Interviewer: A phenylalanine sits on one of the target's helices, with glutamates close by. What protein is this, and what do we start with?

Designer: It is a putative PIN-family toxin from a Bacteroidota toxin-antitoxin system, possibly just one domain. All structures and effects on binding here come from computation, not experiment.

Interviewer: The target sequence is MRLILDTNVLVSANIQRSYPYFIVDRVFVDSTLQLCISEELFAEYVEVLNREKFAKFLDFHTRAQALLRDIGTYALKFTPTTKVTLISDEPDNRLLELAETCGADYLVTGNTNDFKMTEYKGTKIVSPKEFFEVLNR

The starting binder, a 73-residue minibinder, is QQFSSPDESLFDTARRIAEEFIDEDPERAVDLGQLFLSAFYGTPAEISDPNSPAGKRLQAAREQLAREVRARQ

Backbone model:
Amino acid sequence: MRLILDTNVLVSANIQRSYPYFIVDRVFVDSTLQLCISEELFAEYVEVLNREKFAKFLDFHTRAQALLRDIGTYALKFTPTTKVTLISDEPDNRLLELAETCGADYLVTGNTNDFKMTEYKGTKIVSPKEFFEVLNR
Amino acid sequence: QQFSSPDESLFDTARRIAEEFIDEDPERAVDLGQLFLSAFYGTPAEISDPNSPAGKRLQAAREQLAREVRARQ
Repeated sequence: MRLILDTNVLVSANIQRSYPYFIVDRVFVDSTLQLCISEELFAEYVEVLNREKFAKFLDFHTRAQALLRDIGTYALKFTPTTKVTLISDEPDNRLLELAETCGADYLVTGNTNDFKMTEYKGTKIVSPKEFFEVLNR
Repeated sequence: QQFSSPDESLFDTARRIAEEFIDEDPERAVDLGQLFLSAFYGTPAEISDPNSPAGKRLQAAREQLAREVRARQ
């Protein structure tokens, strides 16, 4: 199973023990799950997870650094070659470009309403709660 | 090999990351840009040998990024 995690899922996973946390934890222990990234998605991960505003959470940047190292080492890497313009928010279009390029089964995001669709070319767009339910079937 | 060779666009992305953090903490800026480079400058198999072409290109890119950040100090 190939999946893409929106950056907001990684942020939430490093703040509290909720569905994002359990999904991220499962990705690195379940060999049937393959996280997919692109250059721009990983750059966004690095930029957002290192923002000063998260310093108010105890040990956030220490956890984020460990997570980013693991993602950079173990994720499947792709360079999307198609352009998507379906959504006004360009980072969300880049997630759809990656999904098409890597043949993702799932795109996990805290903001499913921003996509205005529930599936894109075989990729299901789901909340962390919905995806956690998929993992426990 | 298009995806295994160092690419100016990959280095430009690493520089952009470092530039975002350079005023806050120059050593962290280097570390974050280098983290990006290590993820994308080649497959683990290609870069596992530091004497391989891909391994040498990664090391050169990491050193160049550090030099550019430090030169702005």

Round one is F40Y. The binder's F40, on helix 2, rests against target I37, S38, E39, F42 and K77. Is this a predicted upgrade?

Designer: No, a large downgrade. Tyrosine hydrogen-bonds to the target backbone at S38 and E39, and binder A39 gains a backbone bond to target K77, but packing on I37 and S38 goes. The hydroxyl may displace a snugly seated ring.

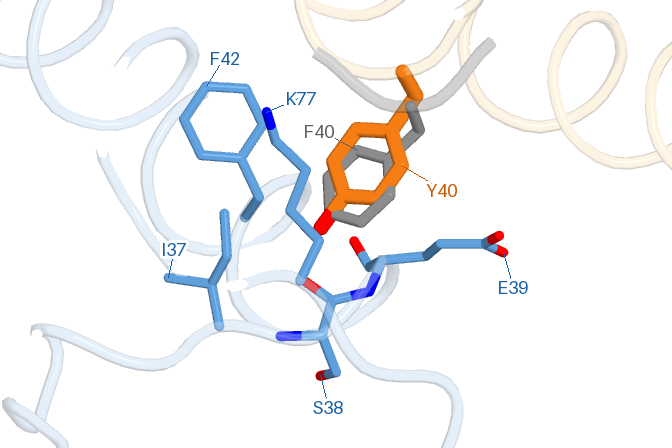
F40Y by target I37, S38, E39, F42 and K77, with the old side chain gray, the new orange and target residues blue. In every panel, a dashed line is a polar contact in that particular model; only those that persist from model to model count as bonds in the text.

Interviewer: L35, on binder helix 2, leans on target L68 and R69. Does L35P improve the binder?

Designer: It appears not; predicted binding worsens greatly, and no reliable pose emerges. Proline lacks the backbone NH a helix needs, so it probably distorts this one.

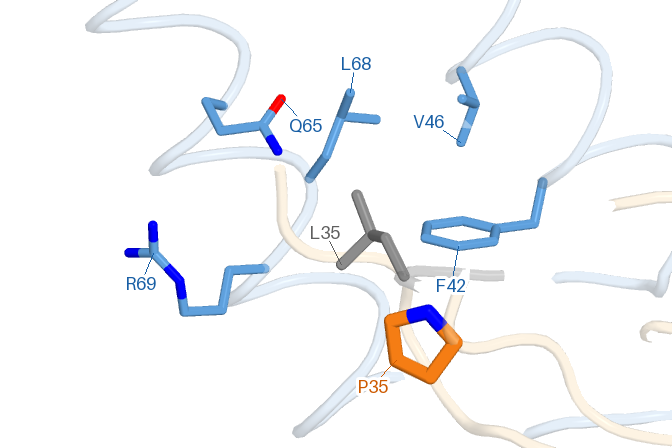
L35P laid onto the earlier pose, near target F42, V46, Q65, L68 and R69.

Interviewer: R16, on binder helix 1, forms salt bridges with target E40 and E47. Would R16H bind any differently?

Designer: Yes, more weakly, in the prediction. Histidine only grazes E47, probably being too short and too rarely charged to hold either glutamate.

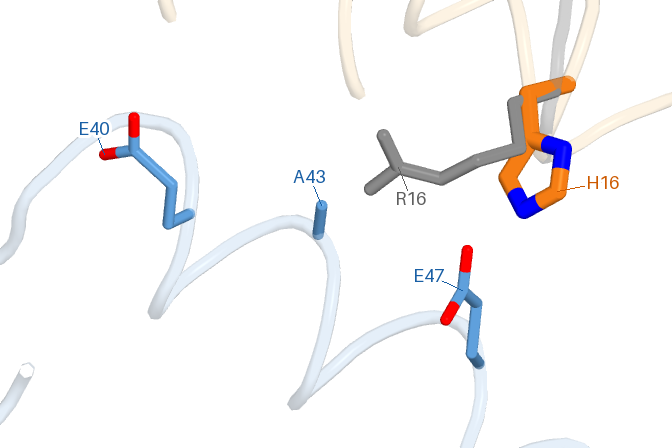
R16H near target E40, A43 and E47.

Interviewer: R28, on binder helix 2, hydrogen-bonds to target N50. Would you expect R28K to destabilise the complex?

Designer: No, it is predicted to be stabilised. Lysine bonds to the backbone of N50, where its compact charged tip may fit better. The mutation joins the incumbent, our best design so far.

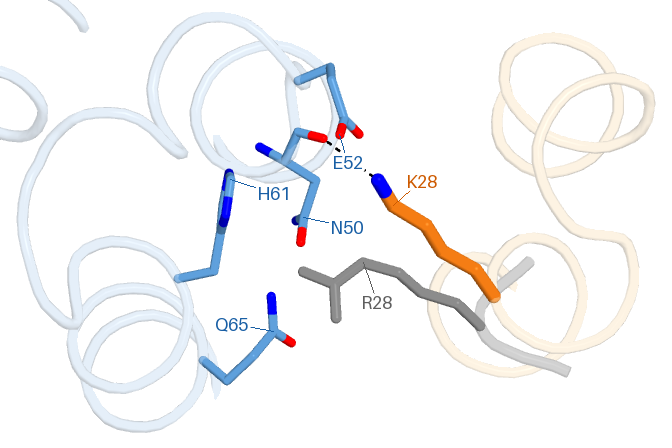
R28K near target N50, E52, H61 and Q65.

Interviewer: F40N replaces the binder ring lying against target F42 and its neighbours. Is it an upgrade over the incumbent?

Designer: No, a steep predicted downgrade, with no trustworthy pose. A small polar amide presumably cannot supply the ring's broad nonpolar surface.

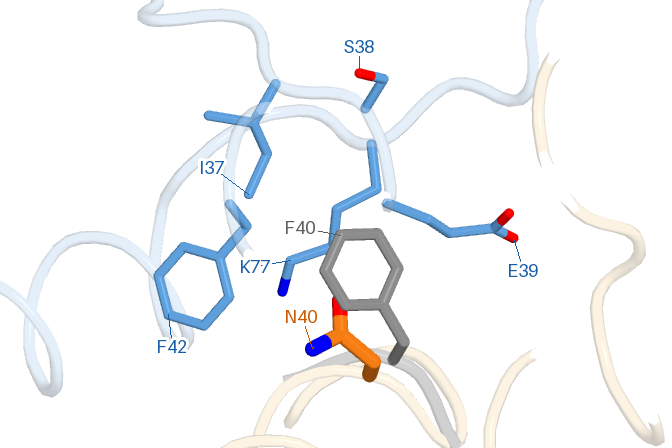
F40N laid onto the earlier pose, near target I37, S38, E39, F42 and K77.

Interviewer: E20, on binder helix 1, touches target E47 despite their like charges. Is the binder improved by E20N?

Designer: It appears not; predicted binding hardly changes, so the incumbent stays. Asparagine hydrogen-bonds to E47, but losing the packing may offset the relief from repulsion.

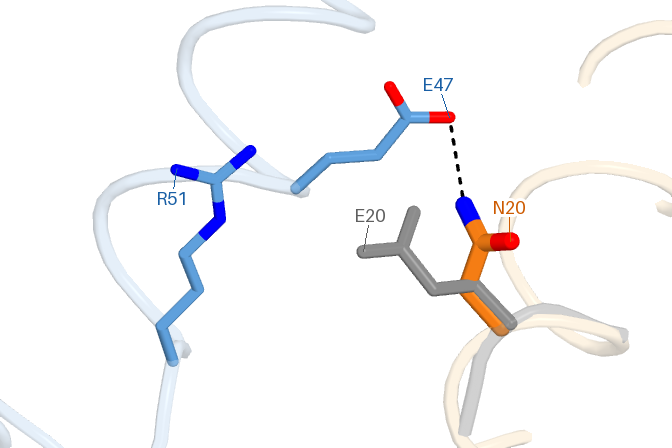
E20N near target E47 and R51.

Interviewer: F21, also on binder helix 1, lies against target E47 and N50. Would F21L change binding?

Designer: Yes, it is predicted to be far weaker, and the binder cannot be placed with confidence. Leucine is hydrophobic too, so the ring's flat shape may be what matters.

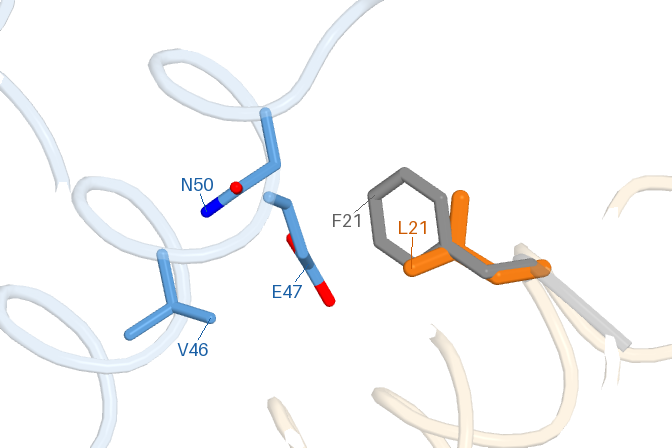
F21L laid onto the earlier pose, near target V46, E47 and N50.

Interviewer: E20D shortens the binder's acid that touches target E47. Would you expect a less stable complex?

Designer: Yes, the prediction is destabilisation. Aspartate stays near E47 without packing on it, apparently keeping the repulsion while giving up the useful contact.

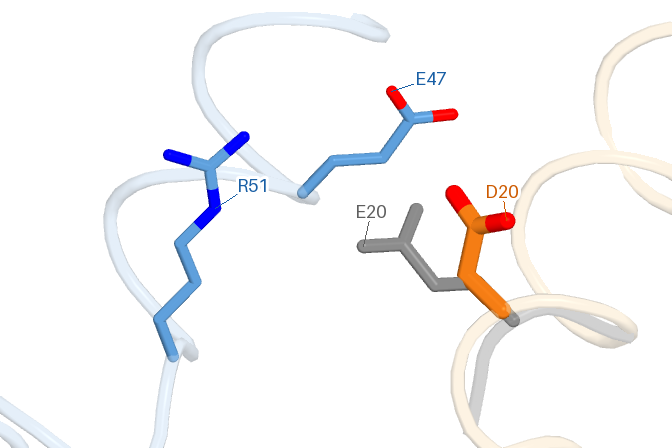
E20D near target E47 and R51.

Interviewer: F21Y adds a hydroxyl to the binder's ring over target E47 and N50. Is that an upgrade?

Designer: No, a large predicted downgrade, without a dependable pose. Being aromatic seems insufficient; perhaps the hydroxyl finds no room or partner.

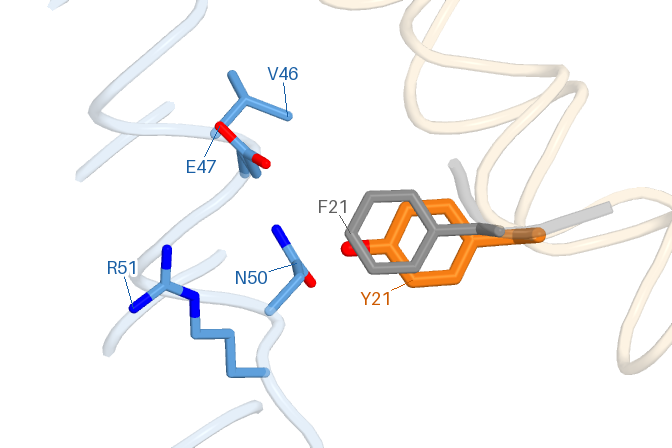
F21Y near target V46, E47, N50 and R51.

Interviewer: S9, on binder helix 1, has no consistent contact with the target. Does S9R improve things?

Designer: It appears so; predicted binding strengthens. Arginine forms a salt bridge with target E39, plausibly because it has the reach and charge serine lacks. The incumbent now carries R28K+S9R.

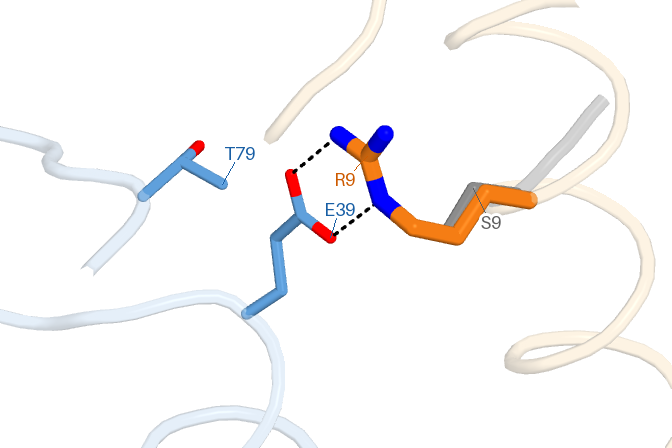
S9R near target E39 and T79.

Interviewer: Q59, on binder helix 4, makes no lasting target contact. Would Q59R bind differently from the incumbent?

Designer: No, essentially no differently, as modelled, and it isn't kept. Arginine finds no partner either. A salt bridge the incumbent has between binder E20 and target R51 disappears, at no evident cost.

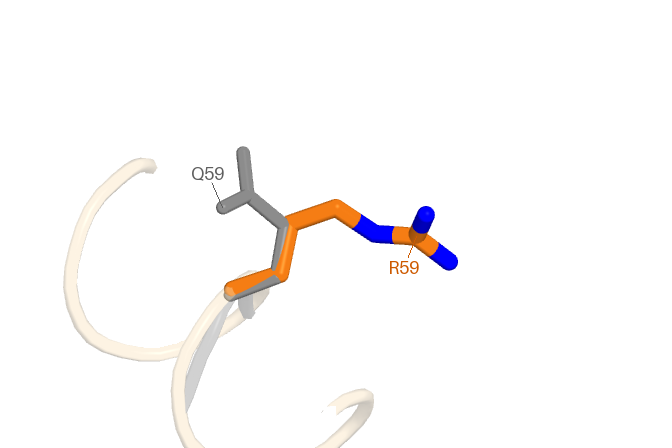
Q59R, with no target residue close enough to draw.

Interviewer: F36, on binder helix 2, covers target E39 and A43. Would you expect F36V to destabilise the complex?

Designer: Yes, it is predicted to be less stable. Valine touches target V46 instead, and binder L35 picks up target F42. But binder I17 and E20 lose their packing on target E47, and E20 its bridge to target R51. The smaller side chain seems to let the helices shift.

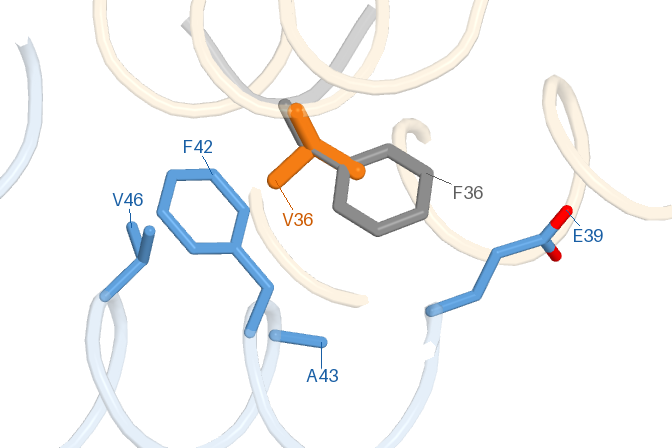
F36V near target E39, F42, A43 and V46.

Interviewer: I17, on binder helix 1, nestles against target A43 and E47. Is I17S an upgrade?

Designer: No, a severe predicted downgrade, leaving the pose uncertain. Small, polar serine probably leaves a gap where isoleucine covers the target helix.

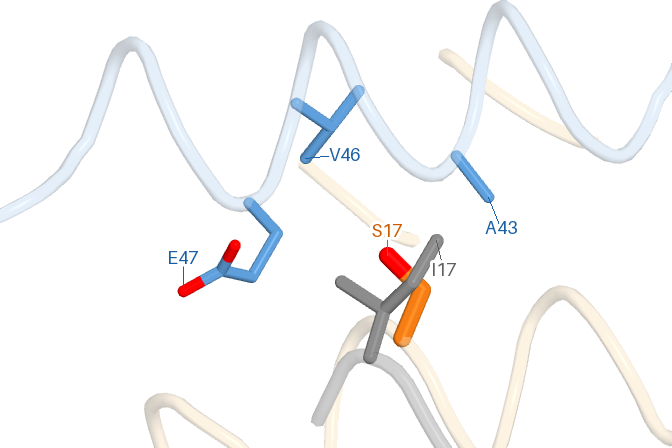
I17S near target A43, V46 and E47.

Interviewer: F40A trims the binder's ring beside target F42 and K77 to a methyl group. Is the binder improved?

Designer: It appears not; predicted binding falls sharply. Alanine keeps no stable target contact, suggesting that this spot needs bulk.

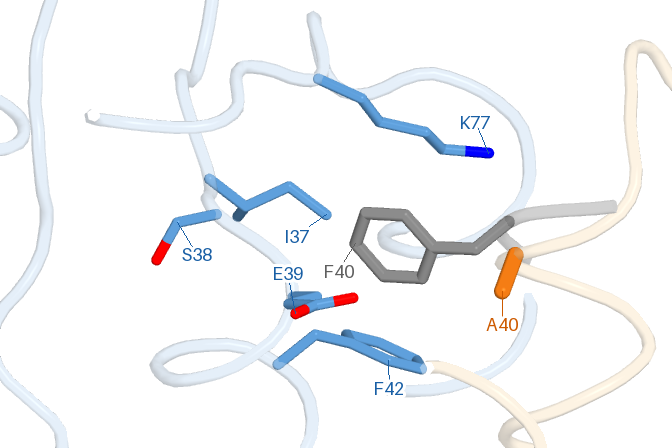
F40A near target I37, S38, E39, F42 and K77.

Interviewer: Would F21A, removing the binder's ring from target E47 and N50, alter binding?

Designer: Yes, it is expected to be much weaker, again with no credible pose. Alongside leucine and tyrosine, this points to a close fit for phenylalanine itself.

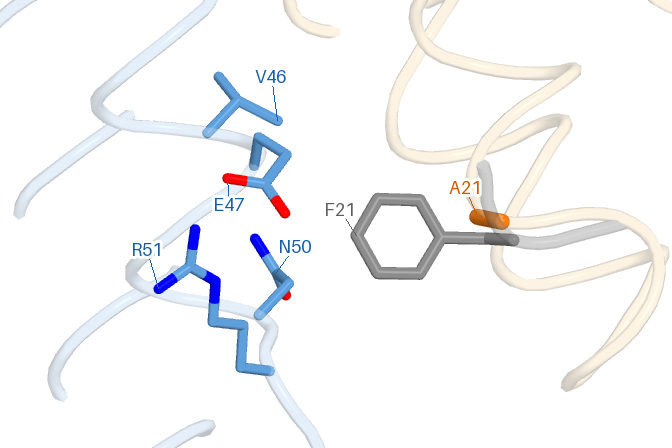
F21A near target V46, E47, N50 and R51.

Interviewer: The incumbent's E20 touches target E47 and bridges to target R51. Would you expect E20Q to destabilise the complex?

Designer: No, predicted stability stays about level, so E20 remains. Glutamine packs on E47 and hydrogen-bonds to it, but gives up the salt bridge. Shedding a repulsion and an attraction together may roughly cancel.

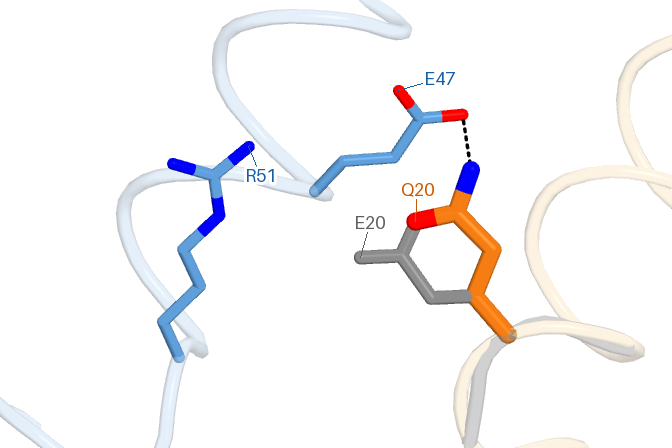
E20Q near target E47 and R51.

Interviewer: Q34, on binder helix 2, has no regular contact with the target. Is Q34F an upgrade?

Designer: Yes, a predicted upgrade, and it joins the incumbent. Phenylalanine makes no consistent target contact either, so the contacts don't explain the gain.

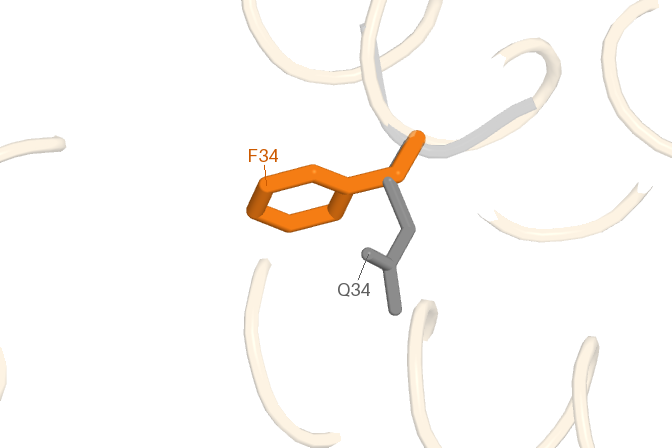
Q34F, with no target residue close enough to draw.

Interviewer: L10, on binder helix 1, rests on target E39. Does L10P improve the binder?

Designer: It appears not; predicted binding worsens. Proline scarcely reaches E39, and new packing by binder R9 on target E39 and binder F36 on target F42 doesn't compensate. Lost coverage or a strained helix could be responsible.

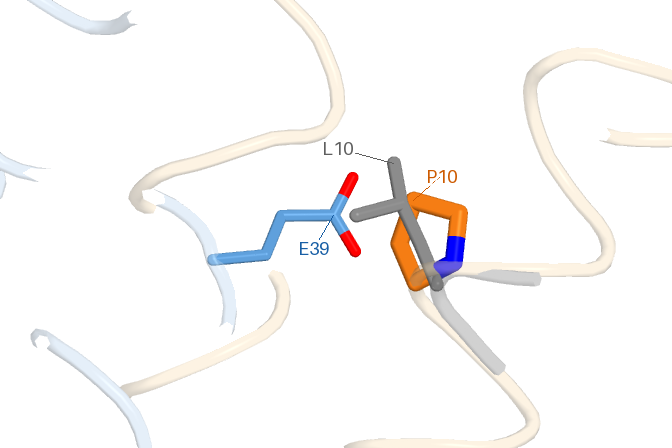
L10P near target E39.

Interviewer: F40V puts a branched side chain where the binder's ring meets target I37, S38, E39, F42 and K77. Would it bind differently?

Designer: Yes, far more weakly, by the prediction. Valine reaches only E39. With tyrosine, asparagine and alanine also faring badly, the site seems to need phenylalanine's size and its nonpolar tip.

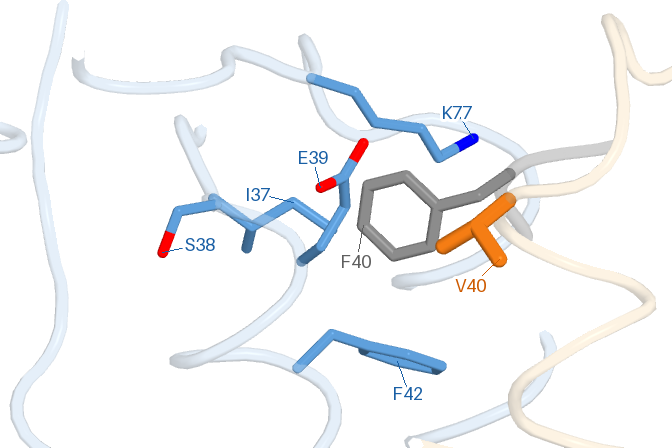
F40V near target I37, S38, E39, F42 and K77.

Interviewer: Which design comes out best overall?

Designer: The one carrying S9R+R28K+Q34F. Its predicted binding is far better than the starting design's, and its modelled interface is confident.

Its sequence is QQFSSPDERLFDTARRIAEEFIDEDPEKAVDLGFLFLSAFYGTPAEISDPNSPAGKRLQAAREQLAREVRARQ

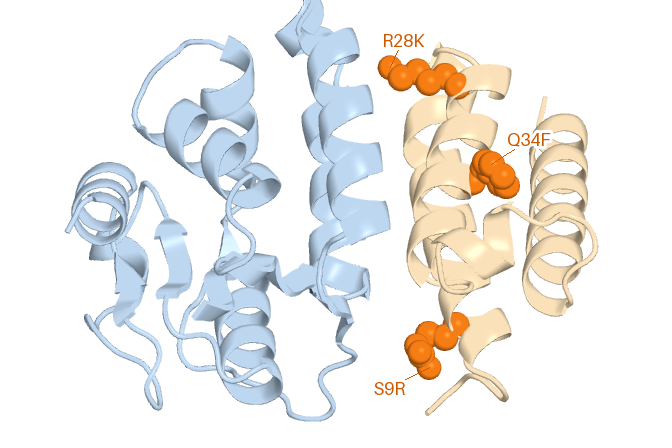
The final complex, with the target pale blue, the binder pale orange and side chains that differ from the start as orange spheres.

Interviewer: So what does this target want from a binder?

Designer: The predictions favor a closely fitted hydrophobic face. Binder F40 sits against target F42 and its neighbours, and binder F21 over target E47 and N50; neither tolerates any replacement tried, even tyrosine. Binder I17 and F36 appear to need nonpolar bulk around target A43, while binder L10 and L35 cover target E39 and L68 respectively.

Around that face, they favor long, positive side chains: arginine at binder position 9 for target E39, arginine over histidine at 16 near target E40 and E47, and lysine at 28 for the backbone of target N50. Binder position 20 accepts glutamate or either amide, and phenylalanine at 34 helps for unclear reasons. They argue against shrinking the hydrophobic contacts, aspartate at 20, and proline in the helices that face the target.